Nanobody variants against a bacterial Endonuclease I

Target sequence: MKYNTGQQKVSNYNYSLQLFWRDLYGRGGMTVYSQQRFGHVKPSWTNAEHIFPMAWVVNSLNCKDRKDCRRHSKRFKFIEADLHNIYPARKDLNMARGSYSFGEVDRELEERVWLDYEFEIDHKRKLVEPPHVNKGEVARAIFYIVDAYGLNLFRKQAELLRGWNKMDLPSEEEIRRNNMIEKLQQSRNYFIDHPEVIDAIWQDVLFD

Starting nanobody sequence: EVQLVESGGGLVQAGGSLRLSCVASGIGSISDLMAWYRQPPGNERDWVATIKDGDTDYADSVKGRFTVSRDNAKNTLYLQMNSLEPEDTATYYCWDWYKAIWGQGTLVTVSS

Folding the sequences together gives this model.
Amino acid sequence: MKYNTGQQKVSNYNYSLQLFWRDLYGRGGMTVYSQQRFGHVKPSWTNAEHIFPMAWVVNSLNCKDRKDCRRHSKRFKFIEADLHNIYPARKDLNMARGSYSFGEVDRELEERVWLDYEFEIDHKRKLVEPPHVNKGEVARAIFYIVDAYGLNLFRKQAELLRGWNKMDLPSEEEIRRNNMIEKLQQSRNYFIDHPEVIDAIWQDVLFD
Amino acid sequence: EVQLVESGGGLVQAGGSLRLSCVASGIGSISDLMAWYRQPPGNERDWVATIKDGDTDYADSVKGRFTVSRDNAKNTLYLQMNSLEPEDTATYYCWDWYKAIWGQGTLVTVSS
Repeated sequence: MKYNTGQQKVSNYNYSLQLFWRDLYGRGGMTVYSQQRFGHVKPSWTNAEHIFPMAWVVNSLNCKDRKDCRRHSKRFKFIEADLHNIYPARKDLNMARGSYSFGEVDRELEERVWLDYEFEIDHKRKLVEPPHVNKGEVARAIFYIVDAYGLNLFRKQAELLRGWNKMDLPSEEEIRRNNMIEKLQQSRNYFIDHPEVIDAIWQDVLFD
Repeated sequence: EVQLVESGGGLVQAGGSLRLSCVASGIGSISDLMAWYRQPPGNERDWVATIKDGDTDYADSVKGRFTVSRDNAKNTLYLQMNSLEPEDTATYYCWDWYKAIWGQGTLVTVSS
């Protein structure tokens, strides 16, 4: 709201996925969490990850479920279709995270040999820790959704994500995404252009 | 402590079928989020299928041919593999996402 207006160009999630795979990642890319490259053909092992989970949006808008939100909330449809919140992910990791919050997770087990990309899950605390290279971009995606659509974020989550934004500044790939998404849905993530603003905003948001 | 033990692998002709089982032993049960992976000879482990509460998802290469399921009363995860192809040759592993444990693997060999 204060720095981001969100988007009102795309209200159909399936259409946003067409833009996502054909235009935003039409020449390939790299998955969030697992850091695996893919070419111009969508790999069978990928799908789209909402960084700010739709379950949180459903709860925030006080809908019965996702279908109810989509039927009765134009705002939900714009949030659901917002490309700034959508990243390519491995299907198994996307399913494993579900709607868990971000956090820092102790590395507990040696049996994660195929998980050398540092993605960690704490099921008891319902937290996931992405690789270092993803921490800034997940933070900026979360703050964008909160700011653009007037959603809430718990103080401890905001404090964590502020730190991640500071430690992992926007990459060339994030800038590419922001430029392309602007062409596709006529909106930018202001926090990619001005990541320093996140620190200033959330200094004032110490609720509870 | 829970251990996962796969079984049901073997040699099969192309076009054939196999059913793999993954039985949890020891104290505890398999988690709600379970998966099958496979490792072709000399290659890395590849994701095959995942089941969470009853929702399933599959790698495109096996979709329509493989079915993951579970029987919580028997503490067992299954993988039904139909229309097998030589490219399905691999050691198959079950994985418990929440406990972060692998089974020992069961070898499936599909001959032409």

The site on Endonuclease I comprised a largely helical stretch from Lys91 to Arg97, flanked by loops around Ser44 and Trp114. At the start, the binder's Tyr37, Trp47, Thr50 and Lys52 met the helical stretch, its Asp60 formed a salt bridge with target Lys91, and its Trp97 lay against a hydrophobic patch including target Ala96. Residues are numbered sequentially along each chain, not by an antibody scheme. All structures and effects on binding were computed, not measured.

The first mutant, Trp95Glu, was predicted to bind more weakly than the starting design, which remained the running best. Trp95, in the binder's CDR3, had only grazed target Glu111 and Arg112, yet the mutant could not be placed reliably. The ring may have supported the binder's own structure.

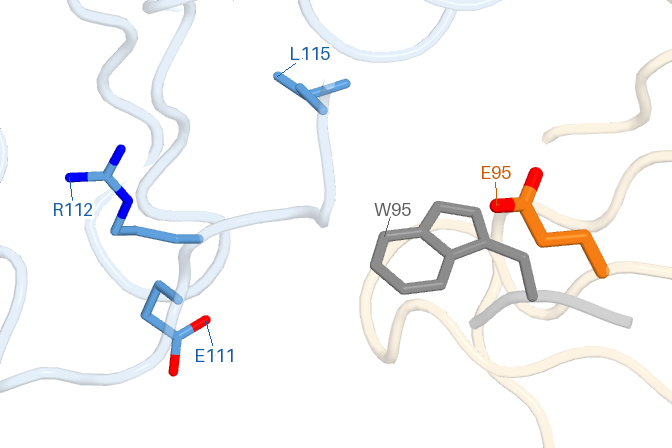
Trp95Glu near target Glu111, Arg112 and Leu115, with the old side chain in gray, the new one in orange and target residues in blue. Throughout, dashed lines are the polar contacts of just the one model drawn; only those that persist from model to model count as bonds in the text.

Relative to the running best, Lys52Tyr with Tyr98Thr made the modelled interaction weaker. In CDR2, Lys52 had donated a hydrogen bond to the backbone of target Met95, and in CDR3, Tyr98 had rested against target His123. No dependable binding mode emerged, and either change could have been responsible.

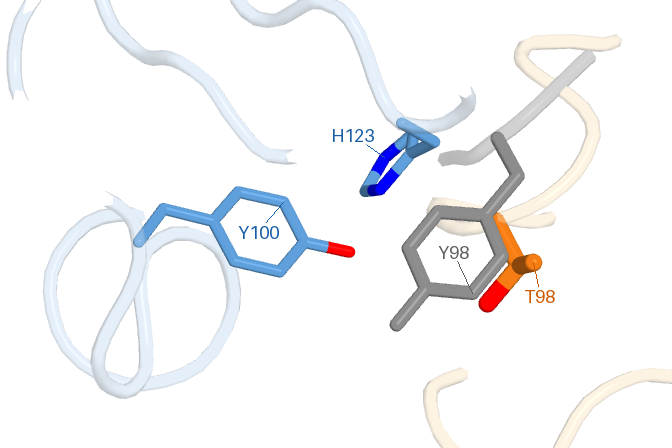
Tyr98Thr beside target Tyr100 and His123.

With Ile51Arg and Asp57Thr, predicted binding deteriorated. Both CDR2 residues had been marginal contacts, Ile51 with target Met95 and Asp57 with target Asn47, Lys91 and Met95. Such light contacts did not explain why the mutant's placement became uncertain.

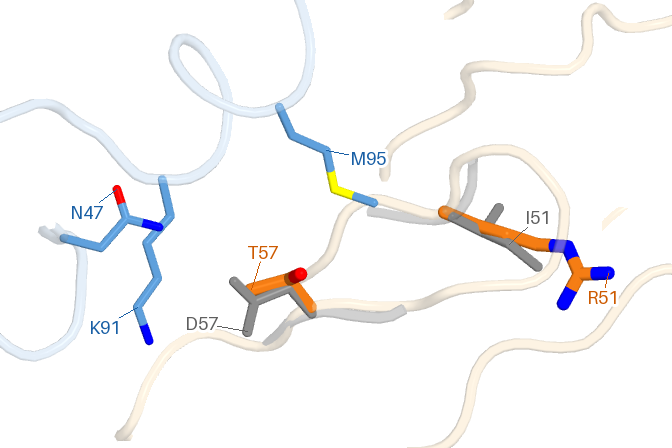
Asp57Thr and Ile51Arg, laid onto the earlier design's pose, with target Asn47, Lys91 and Met95.

After Thr56Val and Ala59Asn, computed binding moved sharply upward, and this mutant became the running best. In CDR2, Ala59 had scarcely reached target Ser44, whereas Asn59 packed against it and formed a hydrogen bond, as suits an amide facing a hydroxyl-bearing residue. Val56 made no consistent contact where threonine had brushed target Met95, and binder Trp95 now lay against target Arg112. The Ser44 bond was a plausible source of the gain, although the two changes were not separated.

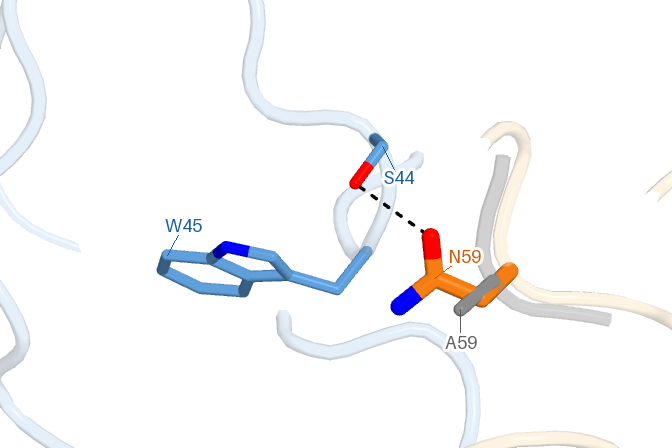
Ala59Asn beside target Ser44 and Trp45.

By the model's reckoning, the Asn59Pro mutant was a far weaker binder than the running best. Proline touched target Trp45 but gave up the hydrogen bond to Ser44. Binder Asp60 gained a backbone bond to Ser44 while losing its salt bridge with target Lys42, and binder Tyr58 lost its backbone bond to target Lys91. This suggested that position 59 needed a polar side chain, a less constrained backbone, or both.

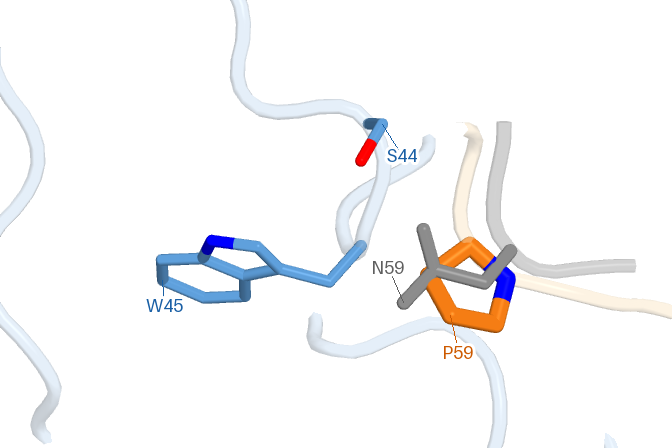
Asn59Pro beside target Ser44 and Trp45.

Swapping in Thr50Asp left a much weaker predicted binder. Thr50, in CDR2, had packed against target Met95, and the mutant had no reliable placement. A carboxylate was probably poorly suited to a spot next to that methionine and near target Asp92.

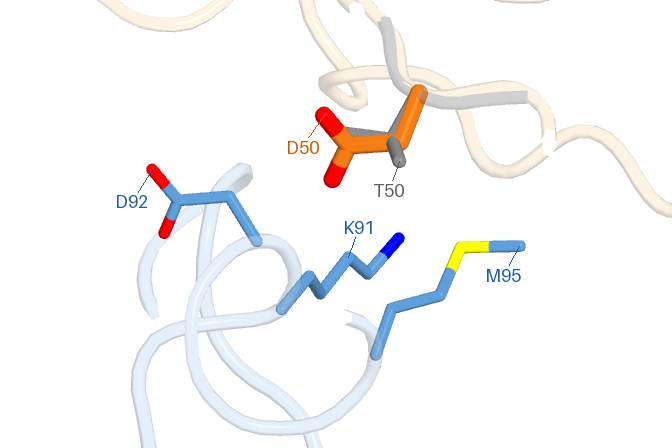
Thr50Asp, laid onto the earlier design's pose, with target Lys91, Asp92 and Met95.

Asp55Glu with Tyr58Asp made the modelled interaction stronger, and both changes were carried forward. Their own CDR2 contacts were unaltered: position 55 still skimmed target Met95, and the backbone of position 58 still bonded to target Lys91. Elsewhere, binder Asp57 gained a hydrogen bond to target Asn47 and Trp97 packed against target Val113, although binder Lys63 came close to the like-charged Lys91. The benefit may therefore have been indirect, and it could not be assigned to either change.

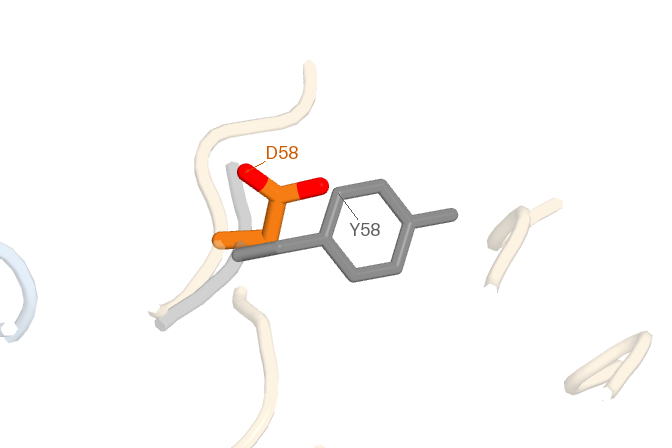
Tyr58Asp, with no target residue close enough to be drawn.

With Glu55Tyr and Asp57Phe, predicted binding deteriorated steeply. Tyr55 held no lasting contact. Phe57 packed against target Trp45, Lys91, Asp92 and Met95, but could not keep the aspartate's hydrogen bond to Asn47 or salt bridge with Lys91. The binder shifted, and its framework residues Tyr37 and Trp47 left target Asp92 for Arg90. The added bulk may have displaced it.

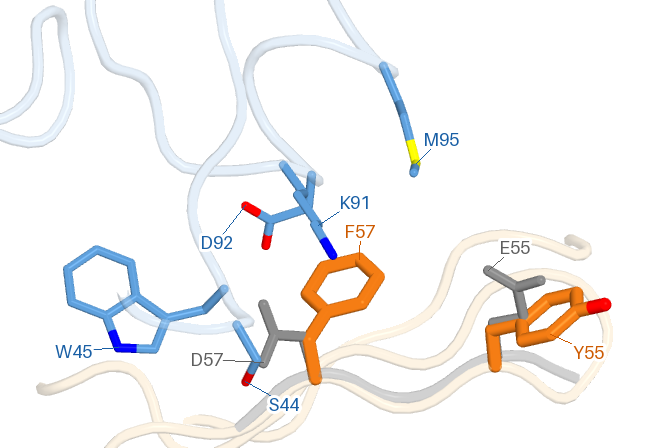
Asp57Phe and Glu55Tyr, with the old binder laid onto the new pose, near target Ser44, Trp45, Lys91, Asp92 and Met95.

After Thr50His, computed binding moved far downward. The threonine's packing against target Met95 again gave way to an uncertain placement. Taken with the aspartate result, this suggested a tight space that tolerated neither a charge nor a ring.

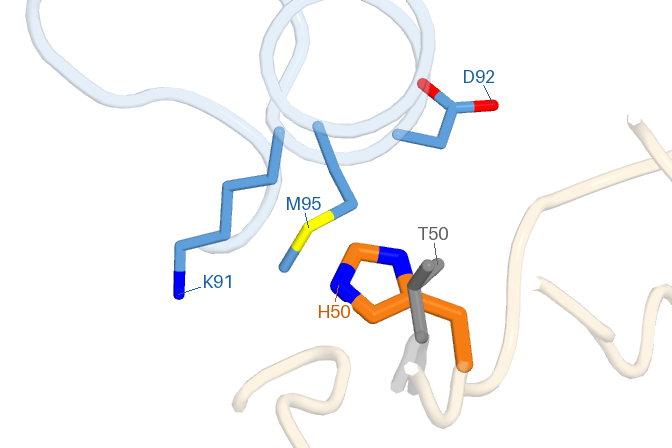
Thr50His near target Lys91, Asp92 and Met95.

The model judged the Asp57Arg mutant a far weaker binder than the running best. Arginine kept the packing against target Met95 but lost the bonds to Asn47 and Lys91, and binder Trp102 lost contact with target Glu111. A long, positive side chain was probably unwelcome beside Lys91.

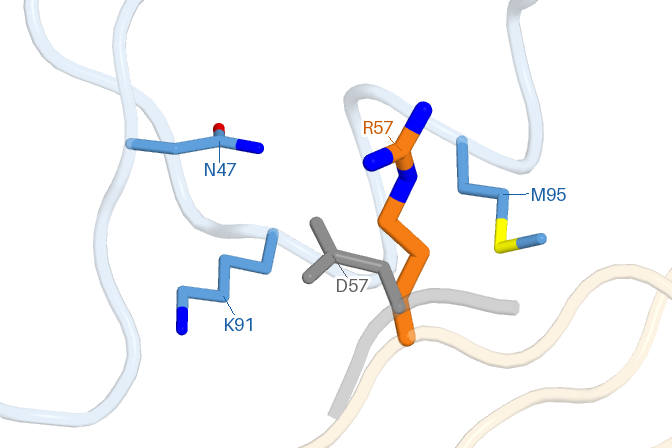
Asp57Arg near target Asn47, Lys91 and Met95.

Swapping in Thr50Val and Trp97Phe gave a much weaker predicted binder. Thr50 had lain against target Met95, and Trp97, in CDR3, against target Ala96 and Val113. Although both changes were conservative, the mutant could not be positioned with confidence. The missing hydroxyl, the smaller ring or both may have been responsible.

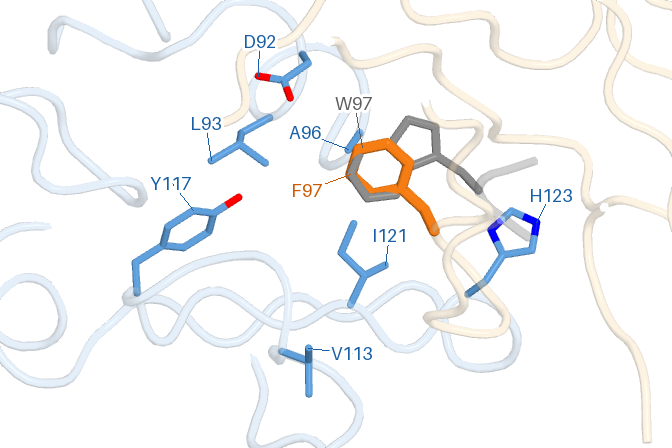
Trp97Phe among target residues including Leu93, Ala96, Val113 and Ile121.

Relative to the running best, Asp57Ala made the modelled interaction neither stronger nor weaker, and it was not carried forward. Alanine still touched target Met95 but lacked the hydrogen bond to Asn47 and the salt bridge with Lys91. Those bonds thus appeared dispensable, so the arginine penalty more likely came from added size or positive charge than from their loss.

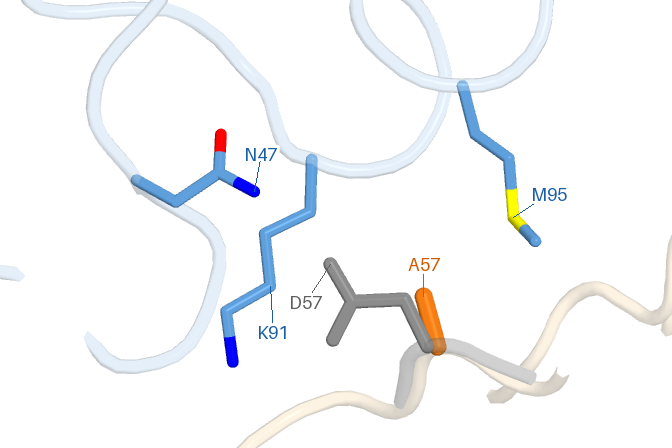
Asp57Ala near target Asn47, Lys91 and Met95.

With Trp95Asp, predicted binding deteriorated greatly. The aspartate traded packing against target Val113 for a salt bridge with Arg112. Binder Trp97 also left Val113 for Arg112, and binder Tyr98 gained a hydrogen bond to target Tyr100. Both acids tried at position 95 had fared worse, suggesting that polar contacts could not replace the large hydrophobic ring.

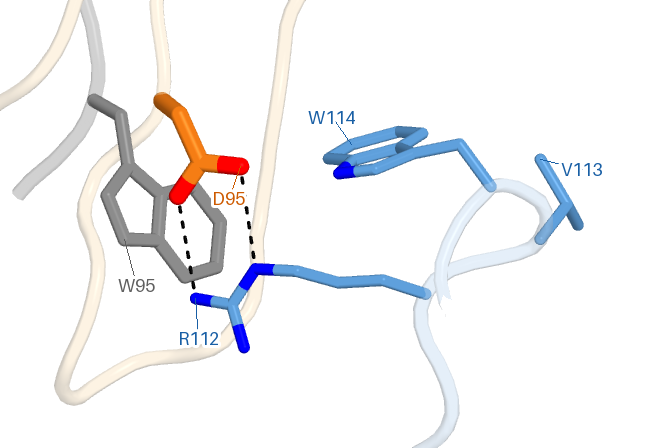
Trp95Asp near target Arg112, Val113 and Trp114.

After Lys52Leu and Val56Pro, computed binding moved far downward. Lys52 had packed against target Met95, which leucine hardly reached, while position 56 only grazed Met95 before and after. Binder Asp57 lost its hydrogen bond to target Asn47. The shorter side chain at 52 or a proline distorting CDR2 could each have accounted for the result.

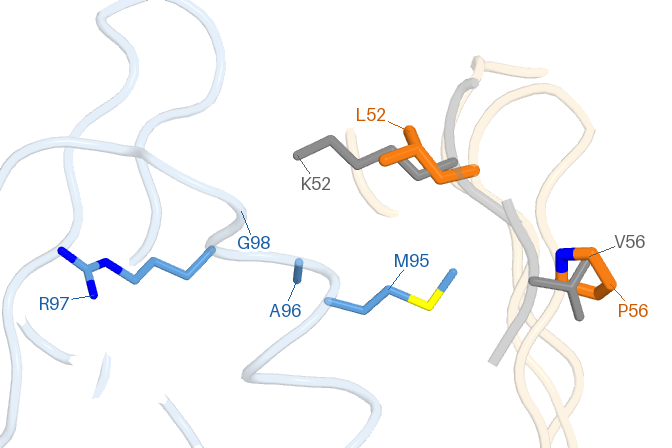
Lys52Leu and Val56Pro near target Met95, Ala96, Arg97 and Gly98.

By the model's reckoning, the Ala100Lys mutant was a stronger binder, and it became the running best. Neither residue at this CDR3 position contacted the target consistently, and binder Trp102 lost its contacts with target Glu111. The contacts did not explain the gain.

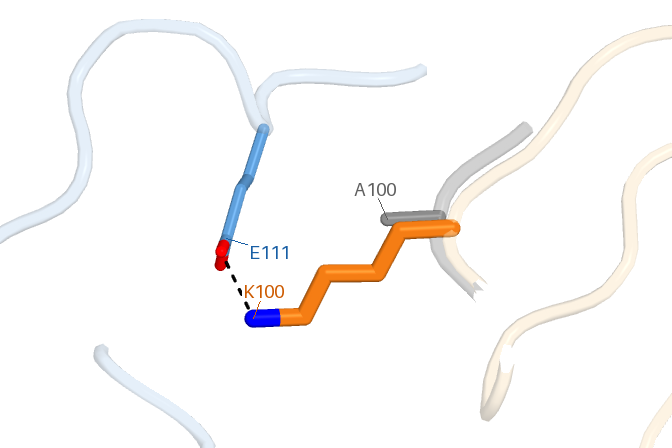
Ala100Lys near target Glu111.

This mutant was the best design overall, carrying Asp55Glu, Thr56Val, Tyr58Asp, Ala59Asn and Ala100Lys. Its interface was modelled with confidence, and it was predicted to bind far better than the starting design.

Final nanobody sequence: EVQLVESGGGLVQAGGSLRLSCVASGIGSISDLMAWYRQPPGNERDWVATIKDGEVDDNDSVKGRFTVSRDNAKNTLYLQMNSLEPEDTATYYCWDWYKKIWGQGTLVTVSS

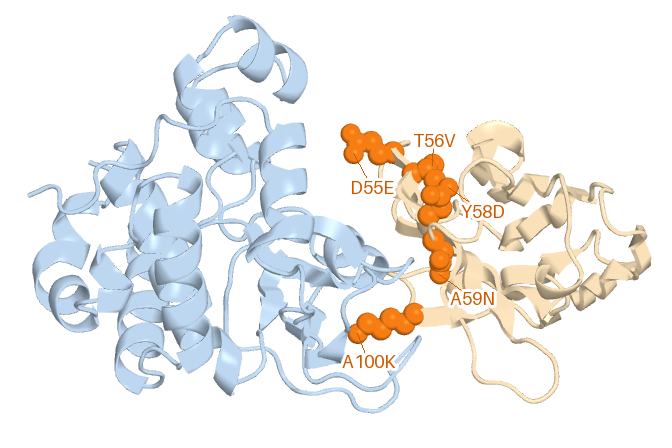
The whole final complex, with the target in pale blue, the binder in pale orange and the side chains that differ from the start as orange spheres.

Against this target, the predictions favored a small, neutral Thr50 against target Met95, a polar Asn59 bonded to target Ser44, and a large hydrophobic Trp95 against target Val113. Binder Tyr37 and Trp47 met target Asp92, and Asp60 paired with target Lys42 and Lys91, though none of these three was varied. Lys52 at target Met95, Trp97 at Ala96 and Val113, and Tyr98 at His123 seemed worth keeping, although each was replaced only alongside another change. Position 57 accepted a small side chain, acidic or neutral. The predictions disfavored acids at 95, aspartate or histidine at 50, proline at 59, and arginine, and possibly other bulky residues, at 57.